Nanobody variants against a helical site on a DUF4398 protein

An aspartate stands on a helix of the DUF4398 domain-containing protein from Spongiibacter, with an arginine one turn before it and a valine one turn after. The nanobody examined here is modelled against this mixed surface, the adjoining loop and a second helix. All structures are computer-generated, and the effects on binding are predicted from them rather than measured.

Target sequence: MRKLLIFSLFIALMAGCSSTPEEPVPVVNEQAEREQELNEQLQTAIGFANKGHYYVAEDQLKVIANEPRNKTSLRQQALTQLTLLYLNKDNPRANTARATRSLDQLNVLNNGRSGDNTAIFTALGYALEARISLEEAQRKVEESARTQQVLMQEINALQIALDKLRQLSLQ

Starting nanobody: QLQLVESGGGLVQAGGSLRLSCTASGSTGLMGWFRQGPGKEREFVAYIRWSSGRTYYADSVKGRFTISRDNAKNTLYLQMNSLKSEDTAVYYCAAARGAFNFLDVWGKGTRVTVSS

The predicted pose of the binder on its target:
């Protein structure tokens, strides 16, 4: 038997009456179930990203992030993961414009509050700034091939620092 | 030290228009407007990413308000059209220091009153 049971809503007709307790719709239970389903979808999307399935992860994270009815904290988590995805060099769709848009959307959802997420937002901001500086440096190398070796050494140092931050966030 | 100076607030009739300005004393990556109505919490109104010009709006103001910038004057604008009584608030300019996306610098605010 399918476990799909829908309880009818009871509408109180008594205008201006204080009546015996109405039979409440169990809205809290439906909300908690929906929140758990969305959290599972988020973890599934993170799992795809960790396994290198970047296109699937991006699509699933966008669905979660772009739904205004989703809880703000869930949308923030999805945008955090999207920002990381767009900073991941192995992702063919990674670029600083997409990362910047995701981080700007996070700032909108933060609504001007620093909160407990300040360290994560600061780390993402530093990583994005480093990537933008890297891209500017790389363009300058095309103008002067003689400086390429120095810039590649700086690139490697930044990559090591980023990988270390990712390792700490996975613990 | 980044400082923000707002101007352009005032009294306006419902359906009217008003333009707010905010001048920044230095570079910023993201600037925007918040507002706080009487007895309400501060809420997001609009942002602009300075480098790209990309804009973000709260649903309550989309289509009525326009955020824009003037790089030469280092100035942010908020054009407010079709004003409603619920737009009555103190409007705060906010900015992120440098290229970081945190809005950690705030102006003192400018009052907008929409009368019926």

Numbering runs sequentially along each chain and follows no antibody scheme. Edited residues always belong to the binder. Each mutant is compared with the parent sequence, the best design up to that point.

The first mutant combines Arg49 to His, Arg54 to Trp and Phe102 to Tyr. On the target, Arg49 touches Thr100 and forms a salt bridge with Asp104, Arg54 lies against the like-charged Arg101, and Phe102 meets Thr118 and Phe121. The variant is dropped, with far worse predicted binding. No reliable pose emerges, but loss of the salt bridge is a plausible cause.

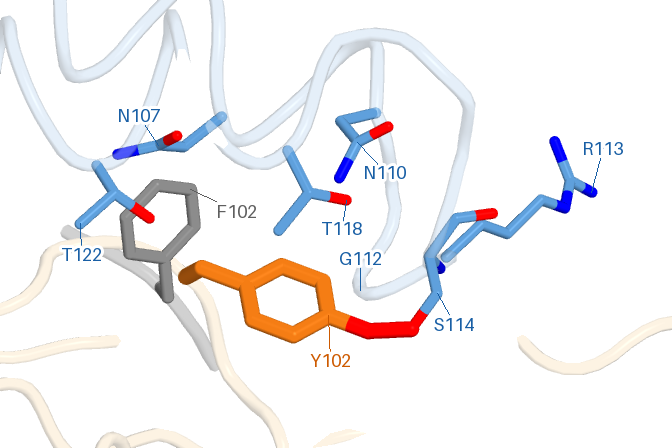
Phe102 to Tyr near target Asn110 and Thr118, with the old side chain gray, the new one orange and target residues blue. In every panel, a dashed line is a polar contact in that particular model; the text counts only contacts that most of the models share.

Arg49 to Thr and Phe100 to Thr replace the same arginine and a ring resting on target Gly125. With these edits, the target is expected to find the binder a far looser partner. The pose is uncertain; threonine probably supplies neither the arginine's reach nor the ring's surface.

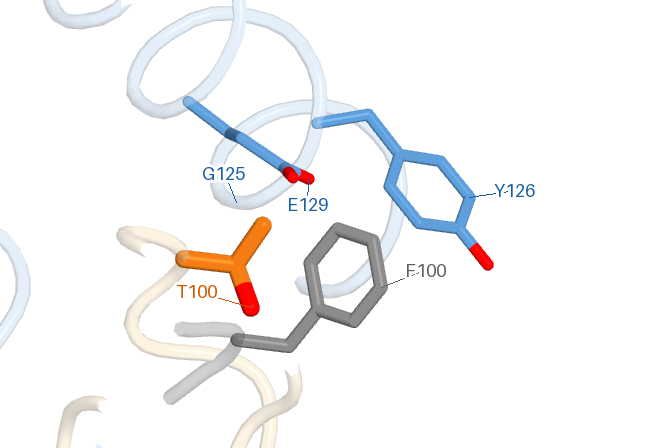
Phe100 to Thr near target Gly125, Tyr126 and Glu129.

Leu30 to Thr, Tyr56 to Trp and Phe100 to Gln alter, respectively, a contact with target Asn107, a hydrogen bond to target Asp104 and the contact with target Gly125. The computed verdict is reduced binding. The mutant cannot be placed confidently, and losing either the hydroxyl or nonpolar surface could be responsible.

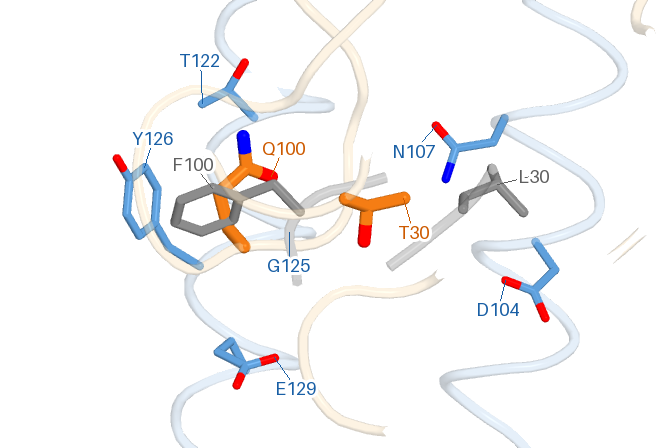
Phe100 to Gln and Leu30 to Thr near target Asp104, Asn107 and Gly125.

Tyr47 to Lys and Arg49 to Tyr replace a ring against target Val108 and the charged partner of target Asp104. This variant is predicted to bind worse and is discarded. Its contacts are unresolved, though a neutral tyrosine cannot reproduce the salt bridge.

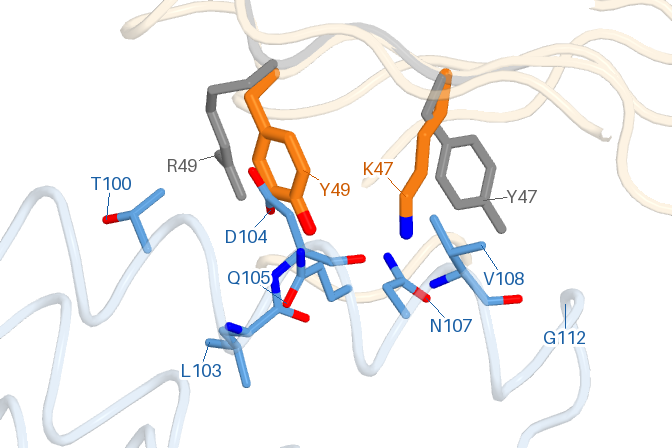
Tyr47 to Lys and Arg49 to Tyr, laid onto the parent's pose near target Asp104 and Val108.

Gly98 to Glu and Asn101 to Gln change a glycine without stable target contact and an asparagine that grazes target Asn107. The target is predicted to gain a far tighter partner, and this mutant becomes the parent sequence. Gln101 hydrogen-bonds to the side chain and backbone of target Thr122 and lies against target Tyr126. Its extra reach may explain the gain, since Glu98 sits near the like-charged target Glu129, but neither edit is tested alone.

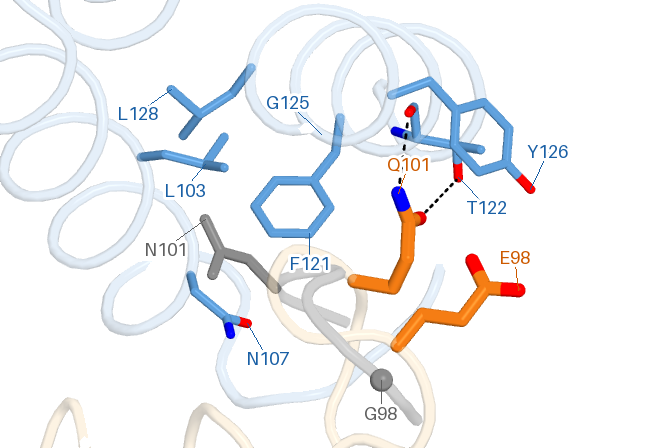
Asn101 to Gln and Gly98 to Glu near target Asn107, Thr122 and Tyr126.

Arg49 to Tyr, Arg54 to Gln and Phe100 to Asn come next. The arginines face target Asp104 and Arg101, while Phe100 now nestles among target Thr100, Leu103, Gly125, Leu128, Glu129 and Ile132. The predicted verdict is greatly reduced binding. No dependable pose results; the salt bridge cannot form, and a small amide probably suits that largely nonpolar pocket poorly.

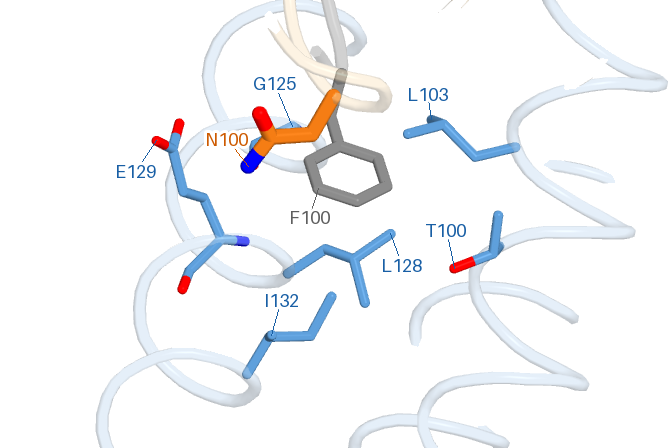
Phe100 to Asn, laid onto the parent's pose near target Leu103, Leu128 and Ile132.

Gly29 to Lys and Trp50 to Ile, at positions without steady target contact, accompany Arg54 to Thr beside target Arg101. This variant is a keeper, predicted to bind better, and all three edits carry forward. None of the new side chains holds a contact, but binder Tyr47 gains a hydrogen bond to target Asp104, and binder Arg42 bonds to target Asn111. Relief of repulsion between the arginines may contribute.

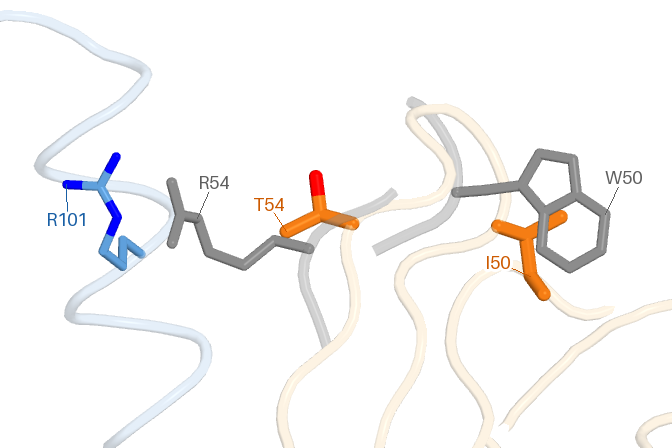
Arg54 to Thr and Trp50 to Ile, with target Arg101.

Ile50 to Leu, Ala96 to Ser and Ala99 to Arg all change residues with no lasting hold on the target. Together they are expected to give it a looser partner. Arg99 forms a salt bridge with target Glu129, but hydrogen bonds from binder Arg42 to target Asn111 and from binder Leu103 to target Asn107 disappear, perhaps outweighing it.

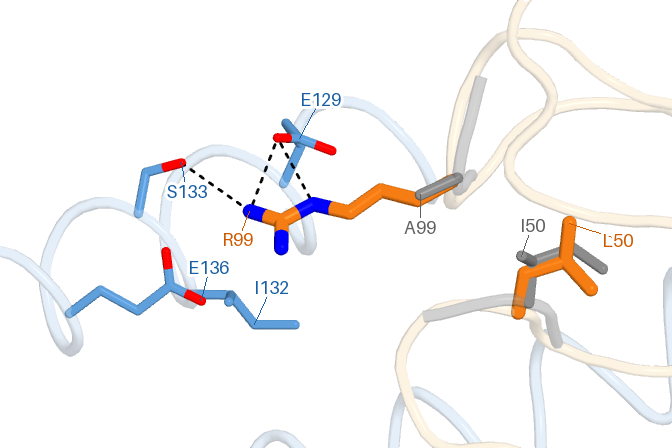
Ala99 to Arg and Ile50 to Leu, with target Glu129 and Ile132.

Thr54 to Arg and Gln101 to Gly replace a threonine free of the target and a glutamine whose backbone now bonds to target Asn107. The modelled verdict is reduced binding. Glycine keeps that bond, but Arg54 again meets target Arg101, and binder Glu41 loses its salt bridge with target Arg113. Renewed repulsion and a more flexible loop are both possible causes.

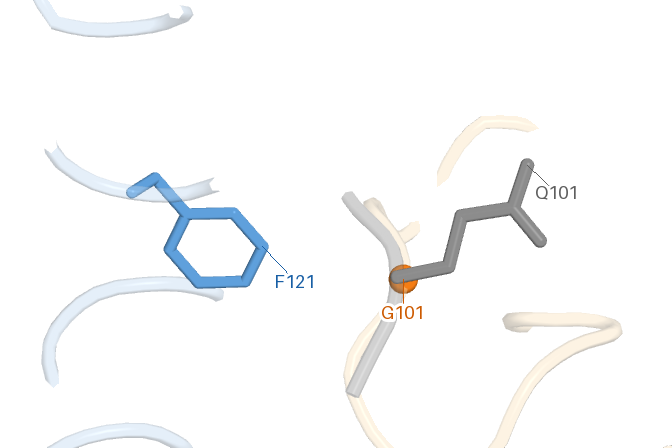
Gln101 to Gly near target Phe121.

Leu30 to Phe, Tyr47 to Ala and Phe102 to Pro are made together. On the target, Leu30 brushes Asp104 and Asn107, Tyr47 bonds to Asp104 and covers Val108, and Phe102 touches Asn110, Gly112, Arg113 and Phe121. Predicted to bind better, the variant is kept as the parent sequence. Phe30 lies across target Asp104, Asn107 and Val108, Ala47 only skims that valine, and Pro102 retains target Phe121. The new ring may compensate for the lost tyrosine, while proline may stiffen the loop.

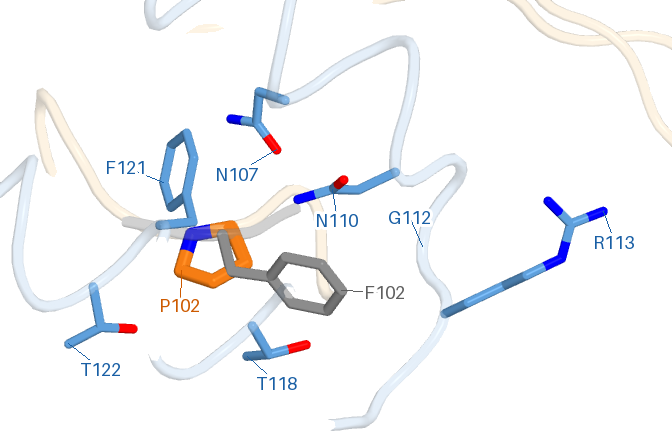
Phe102 to Pro near target Asn110, Gly112, Arg113 and Phe121.

Arg49 to Ser, Tyr56 to Phe and Leu103 to Phe replace the salt-bridge and hydrogen-bond partners of target Asp104 and a leucine against target Asn107 and Val108. The target is predicted to find this a far looser partner. Ser49 scarcely reaches the aspartate, Phe56 touches it without bonding, and Phe103 misses the valine. Depriving the carboxylate of its polar partners is the likeliest cost.

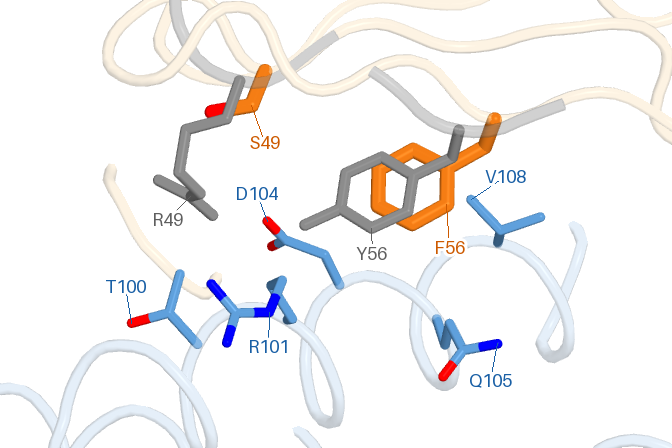
Tyr56 to Phe and Arg49 to Ser near target Thr100, Asp104 and Gln105.

Ala47 to Glu, Tyr56 to Phe and Pro102 to Leu change residues beside target Val108, Asp104 and Phe121, respectively. The computed verdict is sharply reduced binding. With no trustworthy pose, the missing hydroxyl and an added negative charge near the aspartate remain tentative explanations.

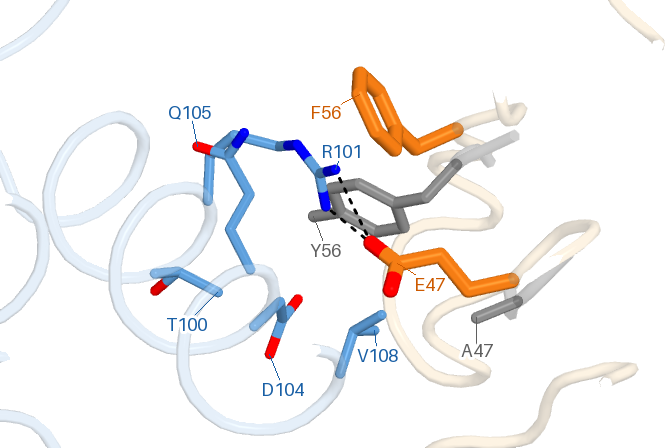
Tyr56 to Phe and Ala47 to Glu near target Asp104 and Val108.

Arg49 to Tyr, Phe100 to Leu and Pro102 to Ala alter the salt bridge, the pocket-filling ring and the contact with target Phe121. This variant is set aside, predicted to bind far worse. Its placement is uncertain, and with the salt bridge also removed, leucine's fit to the pocket cannot be judged separately.

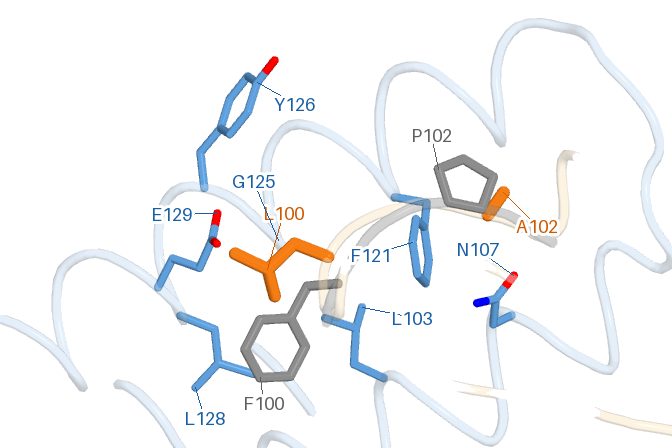
Phe100 to Leu and Pro102 to Ala, laid onto the parent's pose near target Phe121, Gly125 and Leu128.

Ala47 to Met, Arg49 to Ser and Tyr56 to Lys revisit the light contact with target Val108 and the polar partners of target Asp104. A much looser partner for the target is expected. Met47 settles against the valine and binder Ser49 and Ser52 hydrogen-bond to the aspartate, while Lys56 merely grazes target Gln105. These contacts apparently cannot replace the salt bridge and aromatic packing.

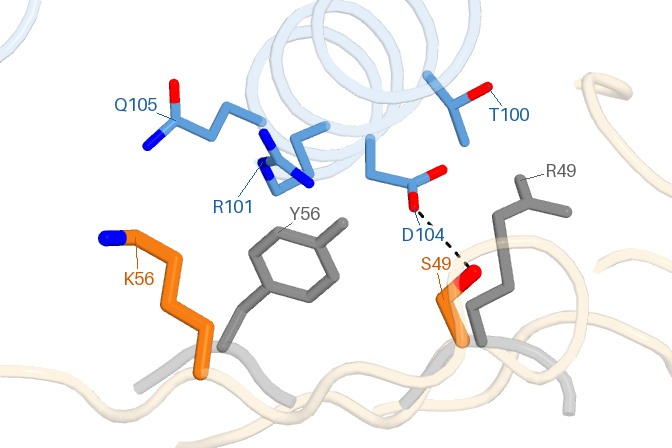
Tyr56 to Lys and Arg49 to Ser near target Arg101, Asp104 and Gln105.

Phe30 to Gly and Tyr56 to Phe change rings that both touch target Asp104. The predicted verdict is greatly reduced binding. The pose shifts, Gly30 holds no contact, and Phe56 meets the aspartate without a hydrogen bond. Lost packing and the lost hydroxyl may each contribute.

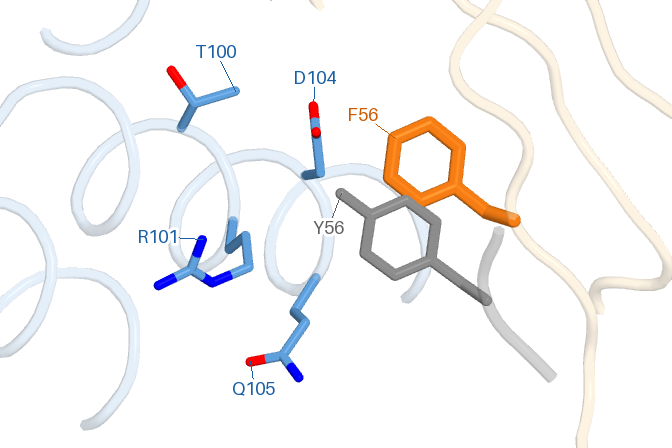
Tyr56 to Phe near target Arg101, Asp104 and Gln105.

Lys29 to Ser, Thr54 to Ser and Ala96 to Pro affect residues of which only Thr54 steadily touches the target, at Arg101. The variant shows no appreciable predicted gain or loss, so the parent sequence stays. None of the new residues keeps a target contact, suggesting that these peripheral positions tolerate some change.

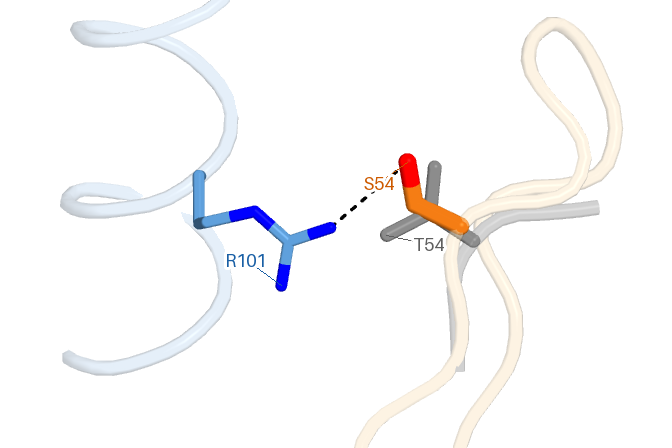
Thr54 to Ser near target Arg101.

Thr54 to Val, Tyr56 to Trp and Leu103 to Tyr replace residues touching target Arg101, Asp104 and Val108, respectively. With these edits, the target is expected to find the binder a far looser partner. Val54 loses contact, Trp56 covers the helix without bonding to the aspartate, and binder Phe30, Phe34 and Tyr103 no longer pack against the target valine. The bulkier rings may disturb a close fit.

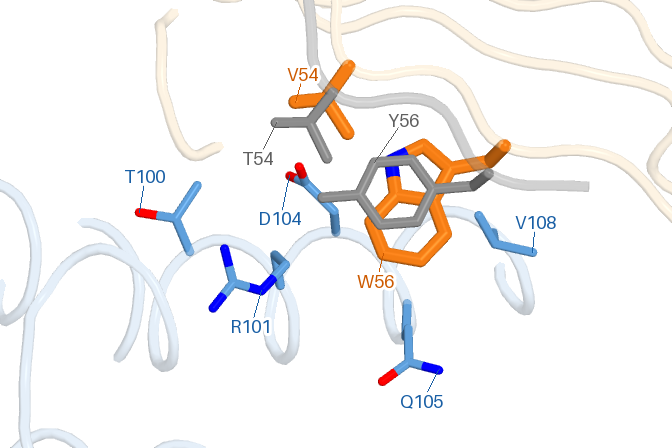
Tyr56 to Trp and Thr54 to Val near target Arg101, Asp104 and Val108.

The best design overall, predicted to bind far better than the start, carries Gly29 to Lys, Leu30 to Phe, Tyr47 to Ala, Trp50 to Ile, Arg54 to Thr, Gly98 to Glu, Asn101 to Gln and Phe102 to Pro. Its interface is modelled with confidence.

Final nanobody: QLQLVESGGGLVQAGGSLRLSCTASGSTKFMGWFRQGPGKEREFVAAIRISSGTTYYADSVKGRFTISRDNAKNTLYLQMNSLKSEDTAVYYCAAAREAFQPLDVWGKGTRVTVSS

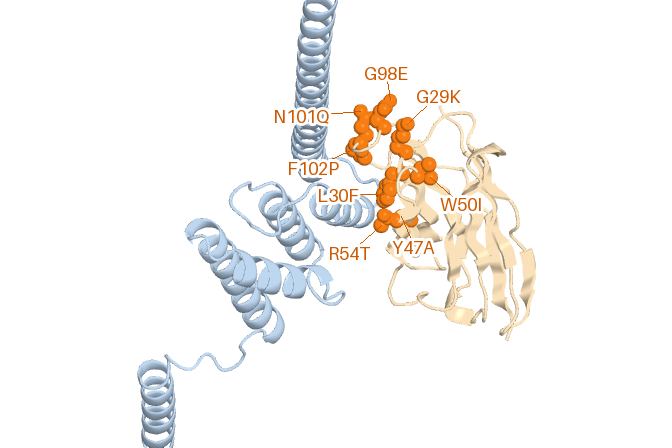
The final complex, with the target pale blue, the binder pale orange and side chains that differ from the start as orange spheres.

The predictions favor a binder that meets target Asp104 with a long cation, Arg49, and an aromatic hydroxyl, Tyr56, while Phe100 fills the pocket around target Gly125 and Leu128. Every mutant altering one of these fares worse, although always alongside other edits. They also favor nonpolar cover for target Val108 from binder Phe30, Phe34, Phe44 and Leu103, with a small residue at 47 and proline at 102 accompanying Phe30. At the target's loop, binder Glu41 pairs with Arg113 and binder Arg42 bonds to Asn111.

Elsewhere in the binder, Gln101 together with Glu98 is preferred, as is a small neutral residue at 54. The predictions argue against a positive charge beside target Arg101, bulkier rings at binder positions 56 and 103, and new contacts gained at the expense of the aspartate's partners.